Researcher: The target is an HTH iclR-type domain-containing protein from Streptomyces: MSRAVSESGLSRHAVRTWERLAEAGAEGVEVAELTVAVGFRRSTVLGHLKGLAELGLAEDHEGVWRATGPAEGAAAREGVGASAGSVS

The starting binder is a nanobody: EVQLVESGGGLVKPGGSLRLSCAASGFTLGIWNMAWFRQAPGKEREFVSKINWRGSTNYADSVKGRFTISRDNAKNSLYLQMNSLRAEDTAVYYCARSHLLRPEYFGIWGQGTLVTVSS

How does it sit?

Modeller: Every structure and binding outcome here is computed, with nothing measured. Numbering runs sequentially along each chain. The binder's CDR1 lies against a target helix, from Val15 to Glu23. CDR2 meets the target loop from Thr68 to Glu72, and CDR3 reaches a hydrophobic patch around target Leu10, Trp18 and Leu57.

Researcher: What does Leu100→Gly do in CDR3?

Modeller: Leu100 rests against target Leu10, Trp18, Leu57 and Pro70. This design ranks far worse and cannot be placed reliably. Losing the side chain probably leaves that hydrophobic patch unfilled.

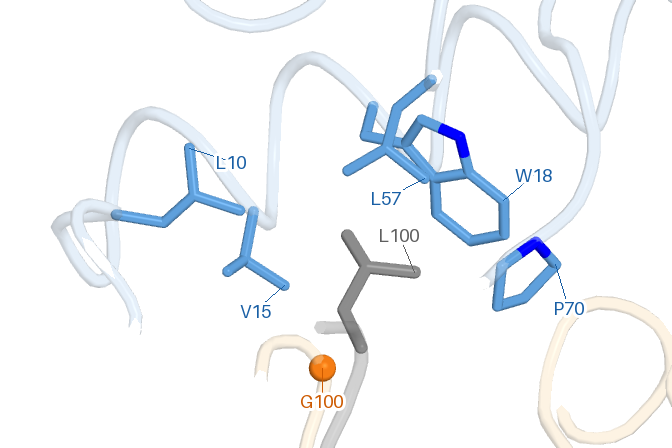
Leu100→Gly, with the old side chain gray, the new residue orange, and target Leu10, Trp18, Leu57 and Pro70 blue. Dashes in these pictures mark polar contacts in a single prediction; some don't hold up in repeat predictions, and the text doesn't count them.

Researcher: And Trp53→Leu in CDR2?

Modeller: Trp53 lies along target Thr68, Gly69 and Pro70. The design is predicted to bind much more weakly, with no dependable pose. Leucine may be too small to cover this stretch of loop.

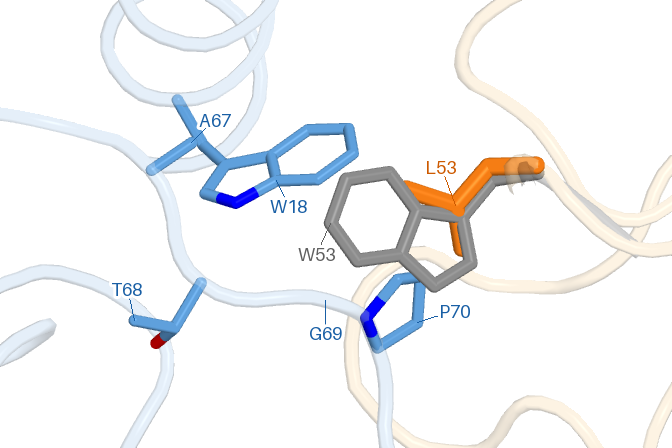
Trp53→Leu beside target Thr68, Gly69 and Pro70.

Researcher: What about Trp53→Tyr, against the same loop?

Modeller: It ranks worse, and its placement is uncertain. The loss is smaller than with leucine, suggesting that a flat aromatic ring partly replaces tryptophan's broad face.

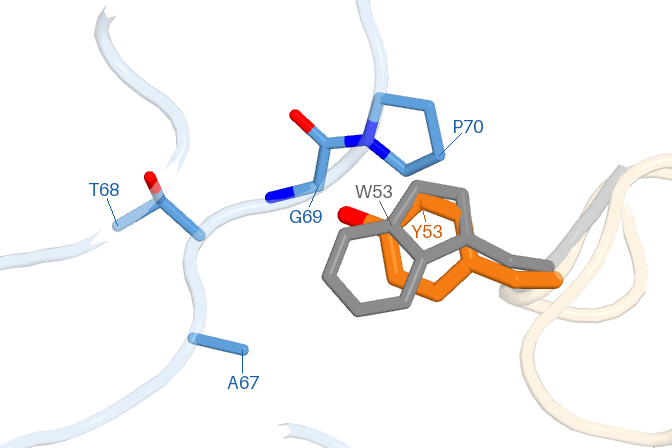
Trp53→Tyr beside target Ala67 through Pro70.

Researcher: Suppose Ile31→Phe, Trp53→Phe and Leu100→Gln come together.

Modeller: Ile31 in CDR1 touches target Trp18, Glu19, Ala22 and Glu23, while the other two cover the loop and hydrophobic patch. The combination ranks far worse and has no trustworthy pose. Polar glutamine may suit the patch poorly, but no single swap can be blamed.

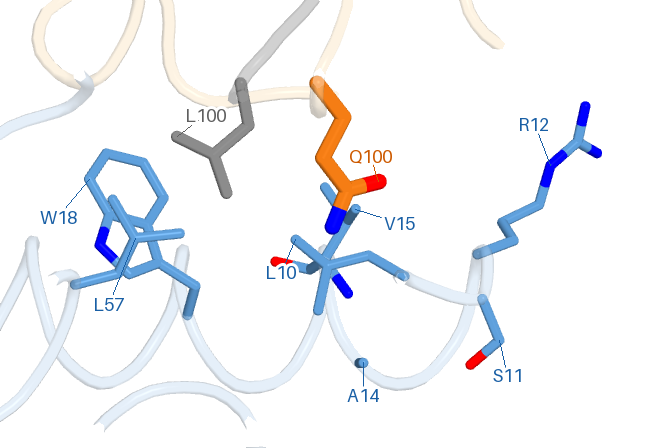
Leu100→Gln among target Leu10, Val15, Trp18 and Leu57.

Researcher: How does Asn52→Gly fare in CDR2?

Modeller: Asn52 hydrogen-bonds to target Glu72. With glycine, the design is predicted to bind much more tightly and becomes the parent sequence. Gly52 only grazes Glu72, but the binder's Trp53 backbone now hydrogen-bonds to that glutamate. Binder Lys50 and Trp53 also gain hydrogen bonds to the target backbone, at Glu72 and Pro70 respectively. Removing the side chain probably lets the loops settle closer.

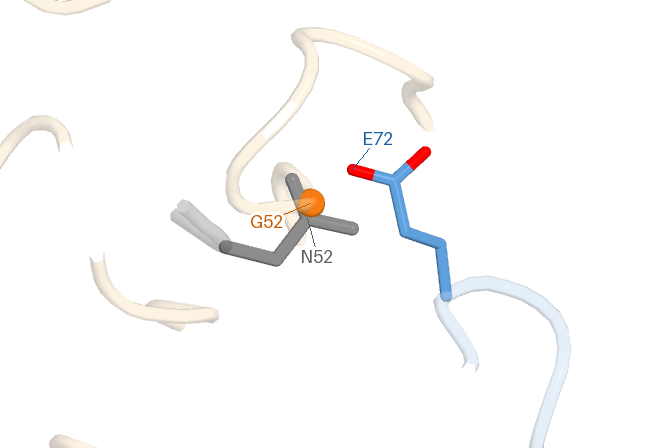
Asn52→Gly beside target Glu72.

Researcher: What about Trp32→Tyr, Pro103→Gly and Tyr105→Glu?

Modeller: Trp32 in CDR1 contacts target Val15, Trp18 and Glu19, hydrogen-bonding to the last. In CDR3, Pro103 touches target Pro70 and Ala71, and Tyr105 meets target Arg77 and Gly79. The design ranks about the same, so the parent sequence stays. Tyr32 keeps the Trp18 contact and Glu19 bond, Gly103 makes little contact, and Glu105 retains Gly79. Binder Lys50 shifts a backbone partner from target Ala74 to Gly73. The swaps may each be mild, or may offset one another.

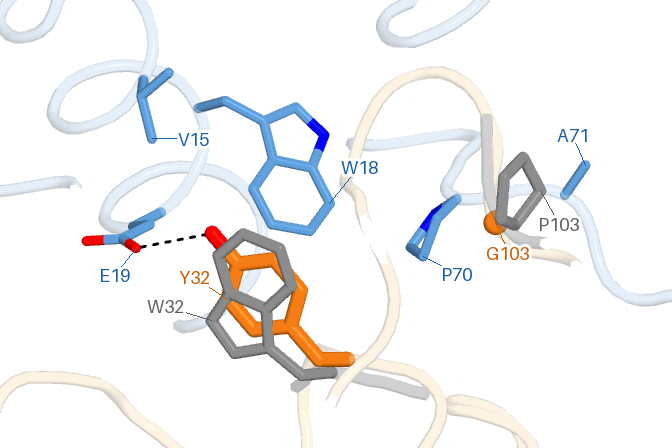
Trp32→Tyr and Pro103→Gly with target Val15, Trp18, Glu19, Pro70 and Ala71.

Researcher: And Phe106→Lys in CDR3?

Modeller: Phe106 leans on target Ala76, and its backbone hydrogen-bonds with the backbone of target Arg77 and Gly79. The lysine design is predicted to bind far worse, without a reliable pose. The ring probably supports that backbone pairing in a way a flexible, charged chain cannot.

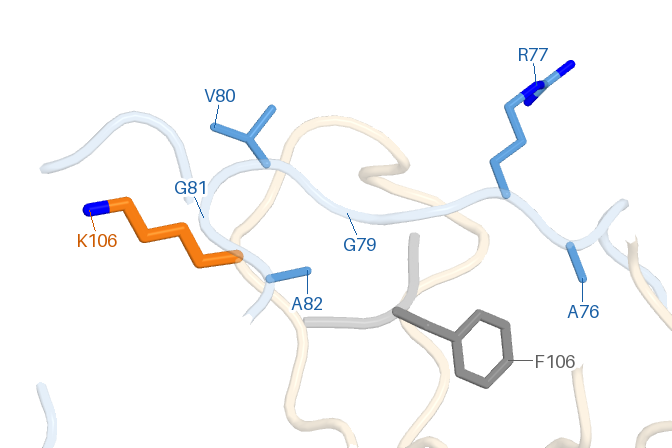
Phe106→Lys near target Ala76, Arg77 and Gly79.

Researcher: What happens with Trp32→Lys?

Modeller: Trp32 covers the target helix at Val15, Trp18 and Glu19. This design ranks far worse, and its position is unresolved. Lysine could in principle pair with Glu19, but tyrosine's acceptability in combination suggests that the site prefers an aromatic hydrogen-bond donor.

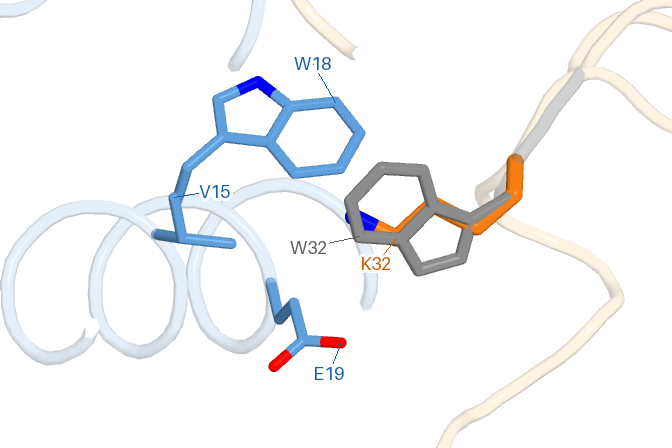
Trp32→Lys facing target Val15, Trp18 and Glu19.

Researcher: How about Thr28→Asn in CDR1?

Modeller: Thr28 hydrogen-bonds to target Glu23. The design ranks better and becomes the parent sequence. Asn28 keeps that bond, while binder Ile31 and Tyr105 lose contact with target Trp18 and Gly79 respectively. These contacts don't explain the gain.

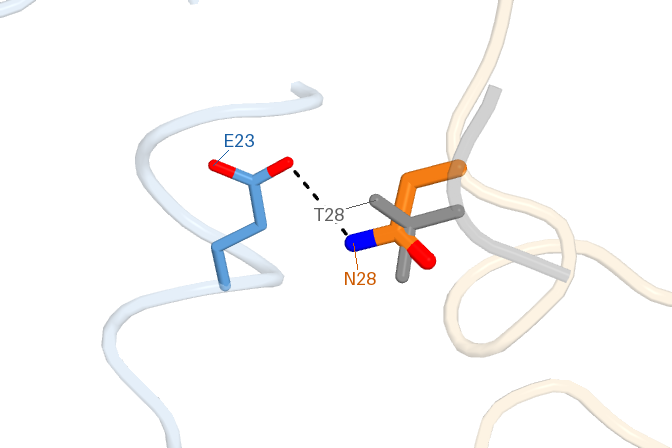
Thr28→Asn beside target Glu23.

Researcher: Take Ser98→Gly, Tyr105→Ile and Gly107→Asp, all in CDR3.

Modeller: Tyr105 now touches target Arg77, and the other two have no consistent partner. Together the swaps give a design predicted to bind more tightly, and all three enter the parent sequence. Ile105 contacts target Gly79, while Gly98 and Asp107 make no lasting contact. A change in loop shape might be responsible, but the swaps' contributions cannot be separated.

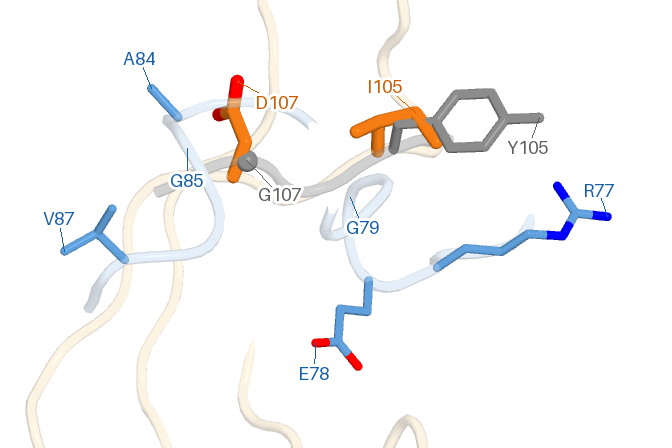
Tyr105→Ile and Gly107→Asp near target Arg77, Glu78 and Gly79.

Researcher: What does Gly52→Asn do in this background?

Modeller: Gly52 only brushes target Glu72. Restoring asparagine ranks far worse. Asn52 hardly reaches Glu72 either, and the binder shifts. Its Asn33 loses a hydrogen bond to the target's Ala71 backbone, and framework Phe37 leaves target Ala76 and Arg77. Both directions of this swap suggest there is little room for a side chain here.

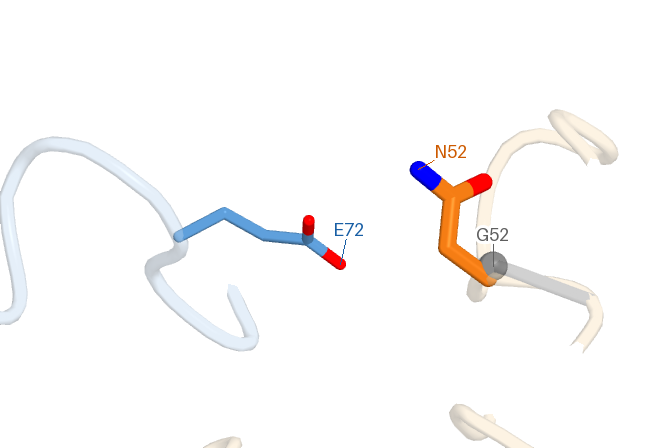
Gly52→Asn beside target Glu72.

Researcher: And Asn58→Arg in CDR2?

Modeller: Asn58 makes glancing contact with target Glu72. Predicted binding is essentially unchanged, and the swap is not kept. Arg58 reaches target Gly73, and binder Ile105 picks up target Arg77, but these extra contacts apparently add little.

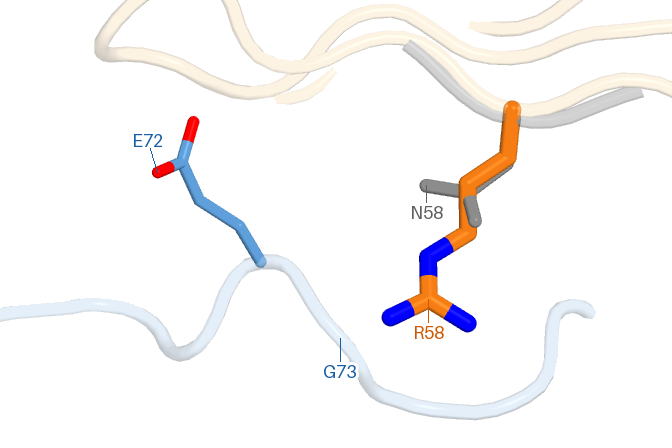
Asn58→Arg near target Glu72 and Gly73.

Researcher: What about Ile105→Pro?

Modeller: Ile105 sits against target Gly79. With proline, the design is predicted to bind much more weakly, and no clear pose emerges. Tyrosine, glutamate and isoleucine all appear here in designs that hold their ground, so the likely problem is proline's constrained backbone. It could distort neighbouring Glu104 and Phe106, whose backbones pair with the target loop.

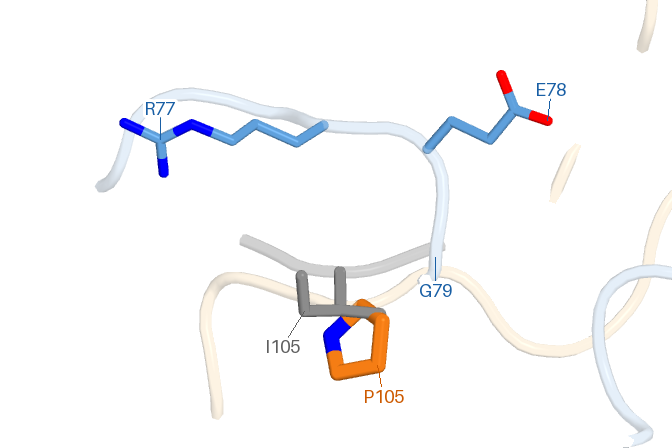
Ile105→Pro alongside target Arg77, Glu78 and Gly79.

Researcher: How does His99→Val fare in CDR3?

Modeller: His99 scarcely meets target Pro70. The design ranks worse. Val99 is similarly peripheral, but the binder moves, separating its Phe37 from target Ala76 and Arg77, and its Pro103 from target Pro70. Histidine may help indirectly by shaping CDR3.

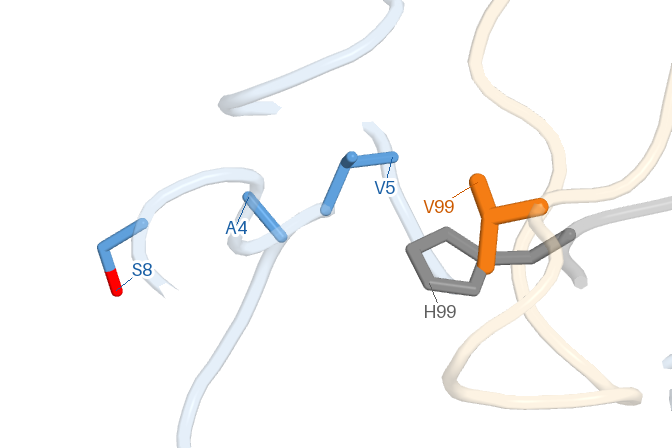
His99→Val with target Ala4, Val5 and Ser8.

Researcher: Consider Ile31→Thr, Leu101→Val and Ile108→Leu together.

Modeller: Ile31 lies on the target helix. In CDR3, Leu101 touches target Leu10 and Leu55, and Ile108 has no regular partner. This design is predicted to bind far worse. The pose changes, Thr31 only skims the helix, and binder Trp32 loses target Trp18. Val101 contacts target Ser8, Leu10 and Leu55, and Leu108 reaches target Met1. Poorer hydrophobic cover of the helix is a plausible cause, though no swap is isolated.

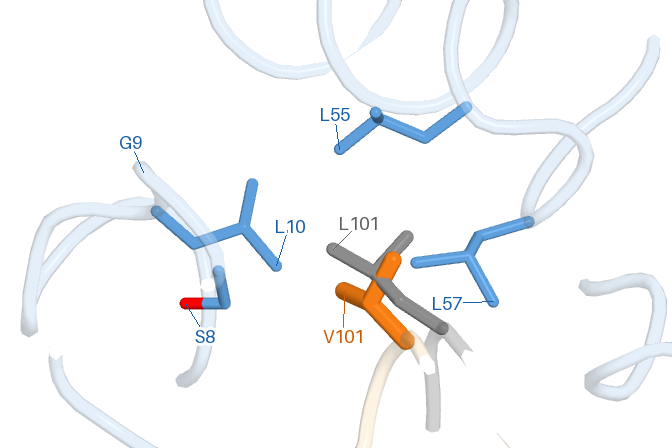
Leu101→Val among target Ser8, Leu10, Leu55 and Leu57.

Researcher: And Arg102→Tyr in CDR3?

Modeller: Arg102 lightly touches target Glu7. The design ranks about level with the parent sequence, which stays. Tyr102 finds no stable partner, suggesting that this position contributes little despite the nearby negative charge.

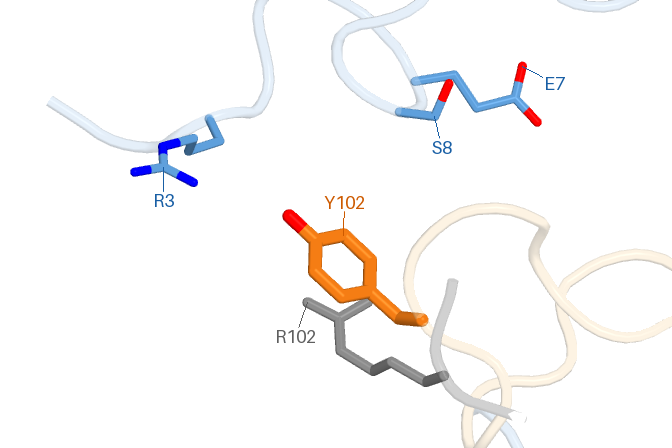
Arg102→Tyr near target Arg3, Glu7 and Ser8.

Researcher: What does Ile108→Val do?

Modeller: Ile108 has no persistent target contact. The ranking hardly moves, and the swap is not carried forward. Val108 also lacks a partner, which probably explains the tolerance, although binder Pro103 loses its contact with target Pro70.

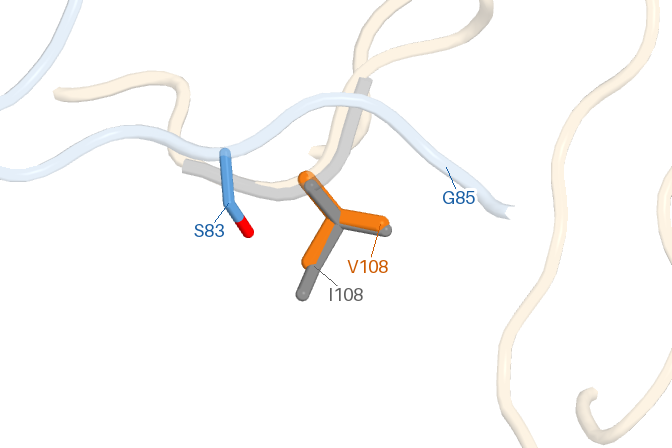
Ile108→Val with target Ser83 and Gly85.

Researcher: Which design is best overall?

Modeller: The one carrying Thr28→Asn, Asn52→Gly, Ser98→Gly, Tyr105→Ile and Gly107→Asp. It ranks far better than the start, and its interface is predicted with confidence.

Its sequence is: EVQLVESGGGLVKPGGSLRLSCAASGFNLGIWNMAWFRQAPGKEREFVSKIGWRGSTNYADSVKGRFTISRDNAKNSLYLQMNSLRAEDTAVYYCARGHLLRPEIFDIWGQGTLVTVSS

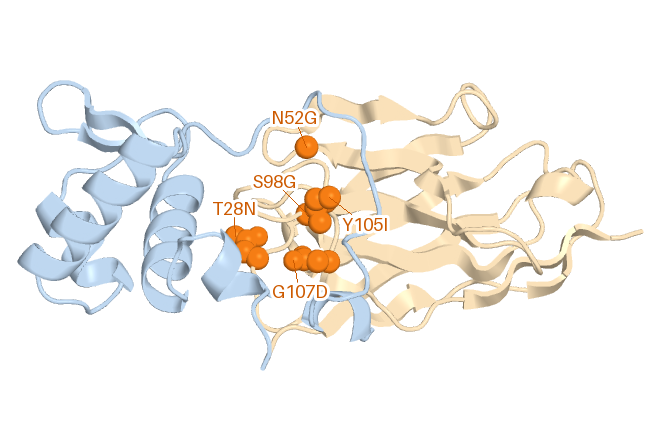
The final complex, with the target pale blue, the binder pale orange, and side chains that differ from the start as orange spheres.

Researcher: So what does this target want from a binder?

Modeller: The predictions favor hydrophobic cover around target Leu10, Trp18, Leu55 and Leu57, supplied by binder Leu100 and Leu101. Along the target helix, they favor binder Ile31, an aromatic hydrogen-bond donor at position 32, and Asn28 facing target Glu23.

The target's long loop is best met by tryptophan at binder position 53, with glycine at 52 apparently making room for hydrogen bonds around target Glu72. Farther along, binder Glu104 and Phe106 pair with the target backbone, while framework Phe37, Phe47 and Trp109 add packing and Arg45 forms a salt bridge to target Glu78.

Binder positions 58, 102 and 108 appear tolerant of their single swaps. The predictions argue against shrinking Trp53 or Leu100, putting lysine at 32 or 106, restoring Asn52, replacing His99 with valine, or placing proline at 105.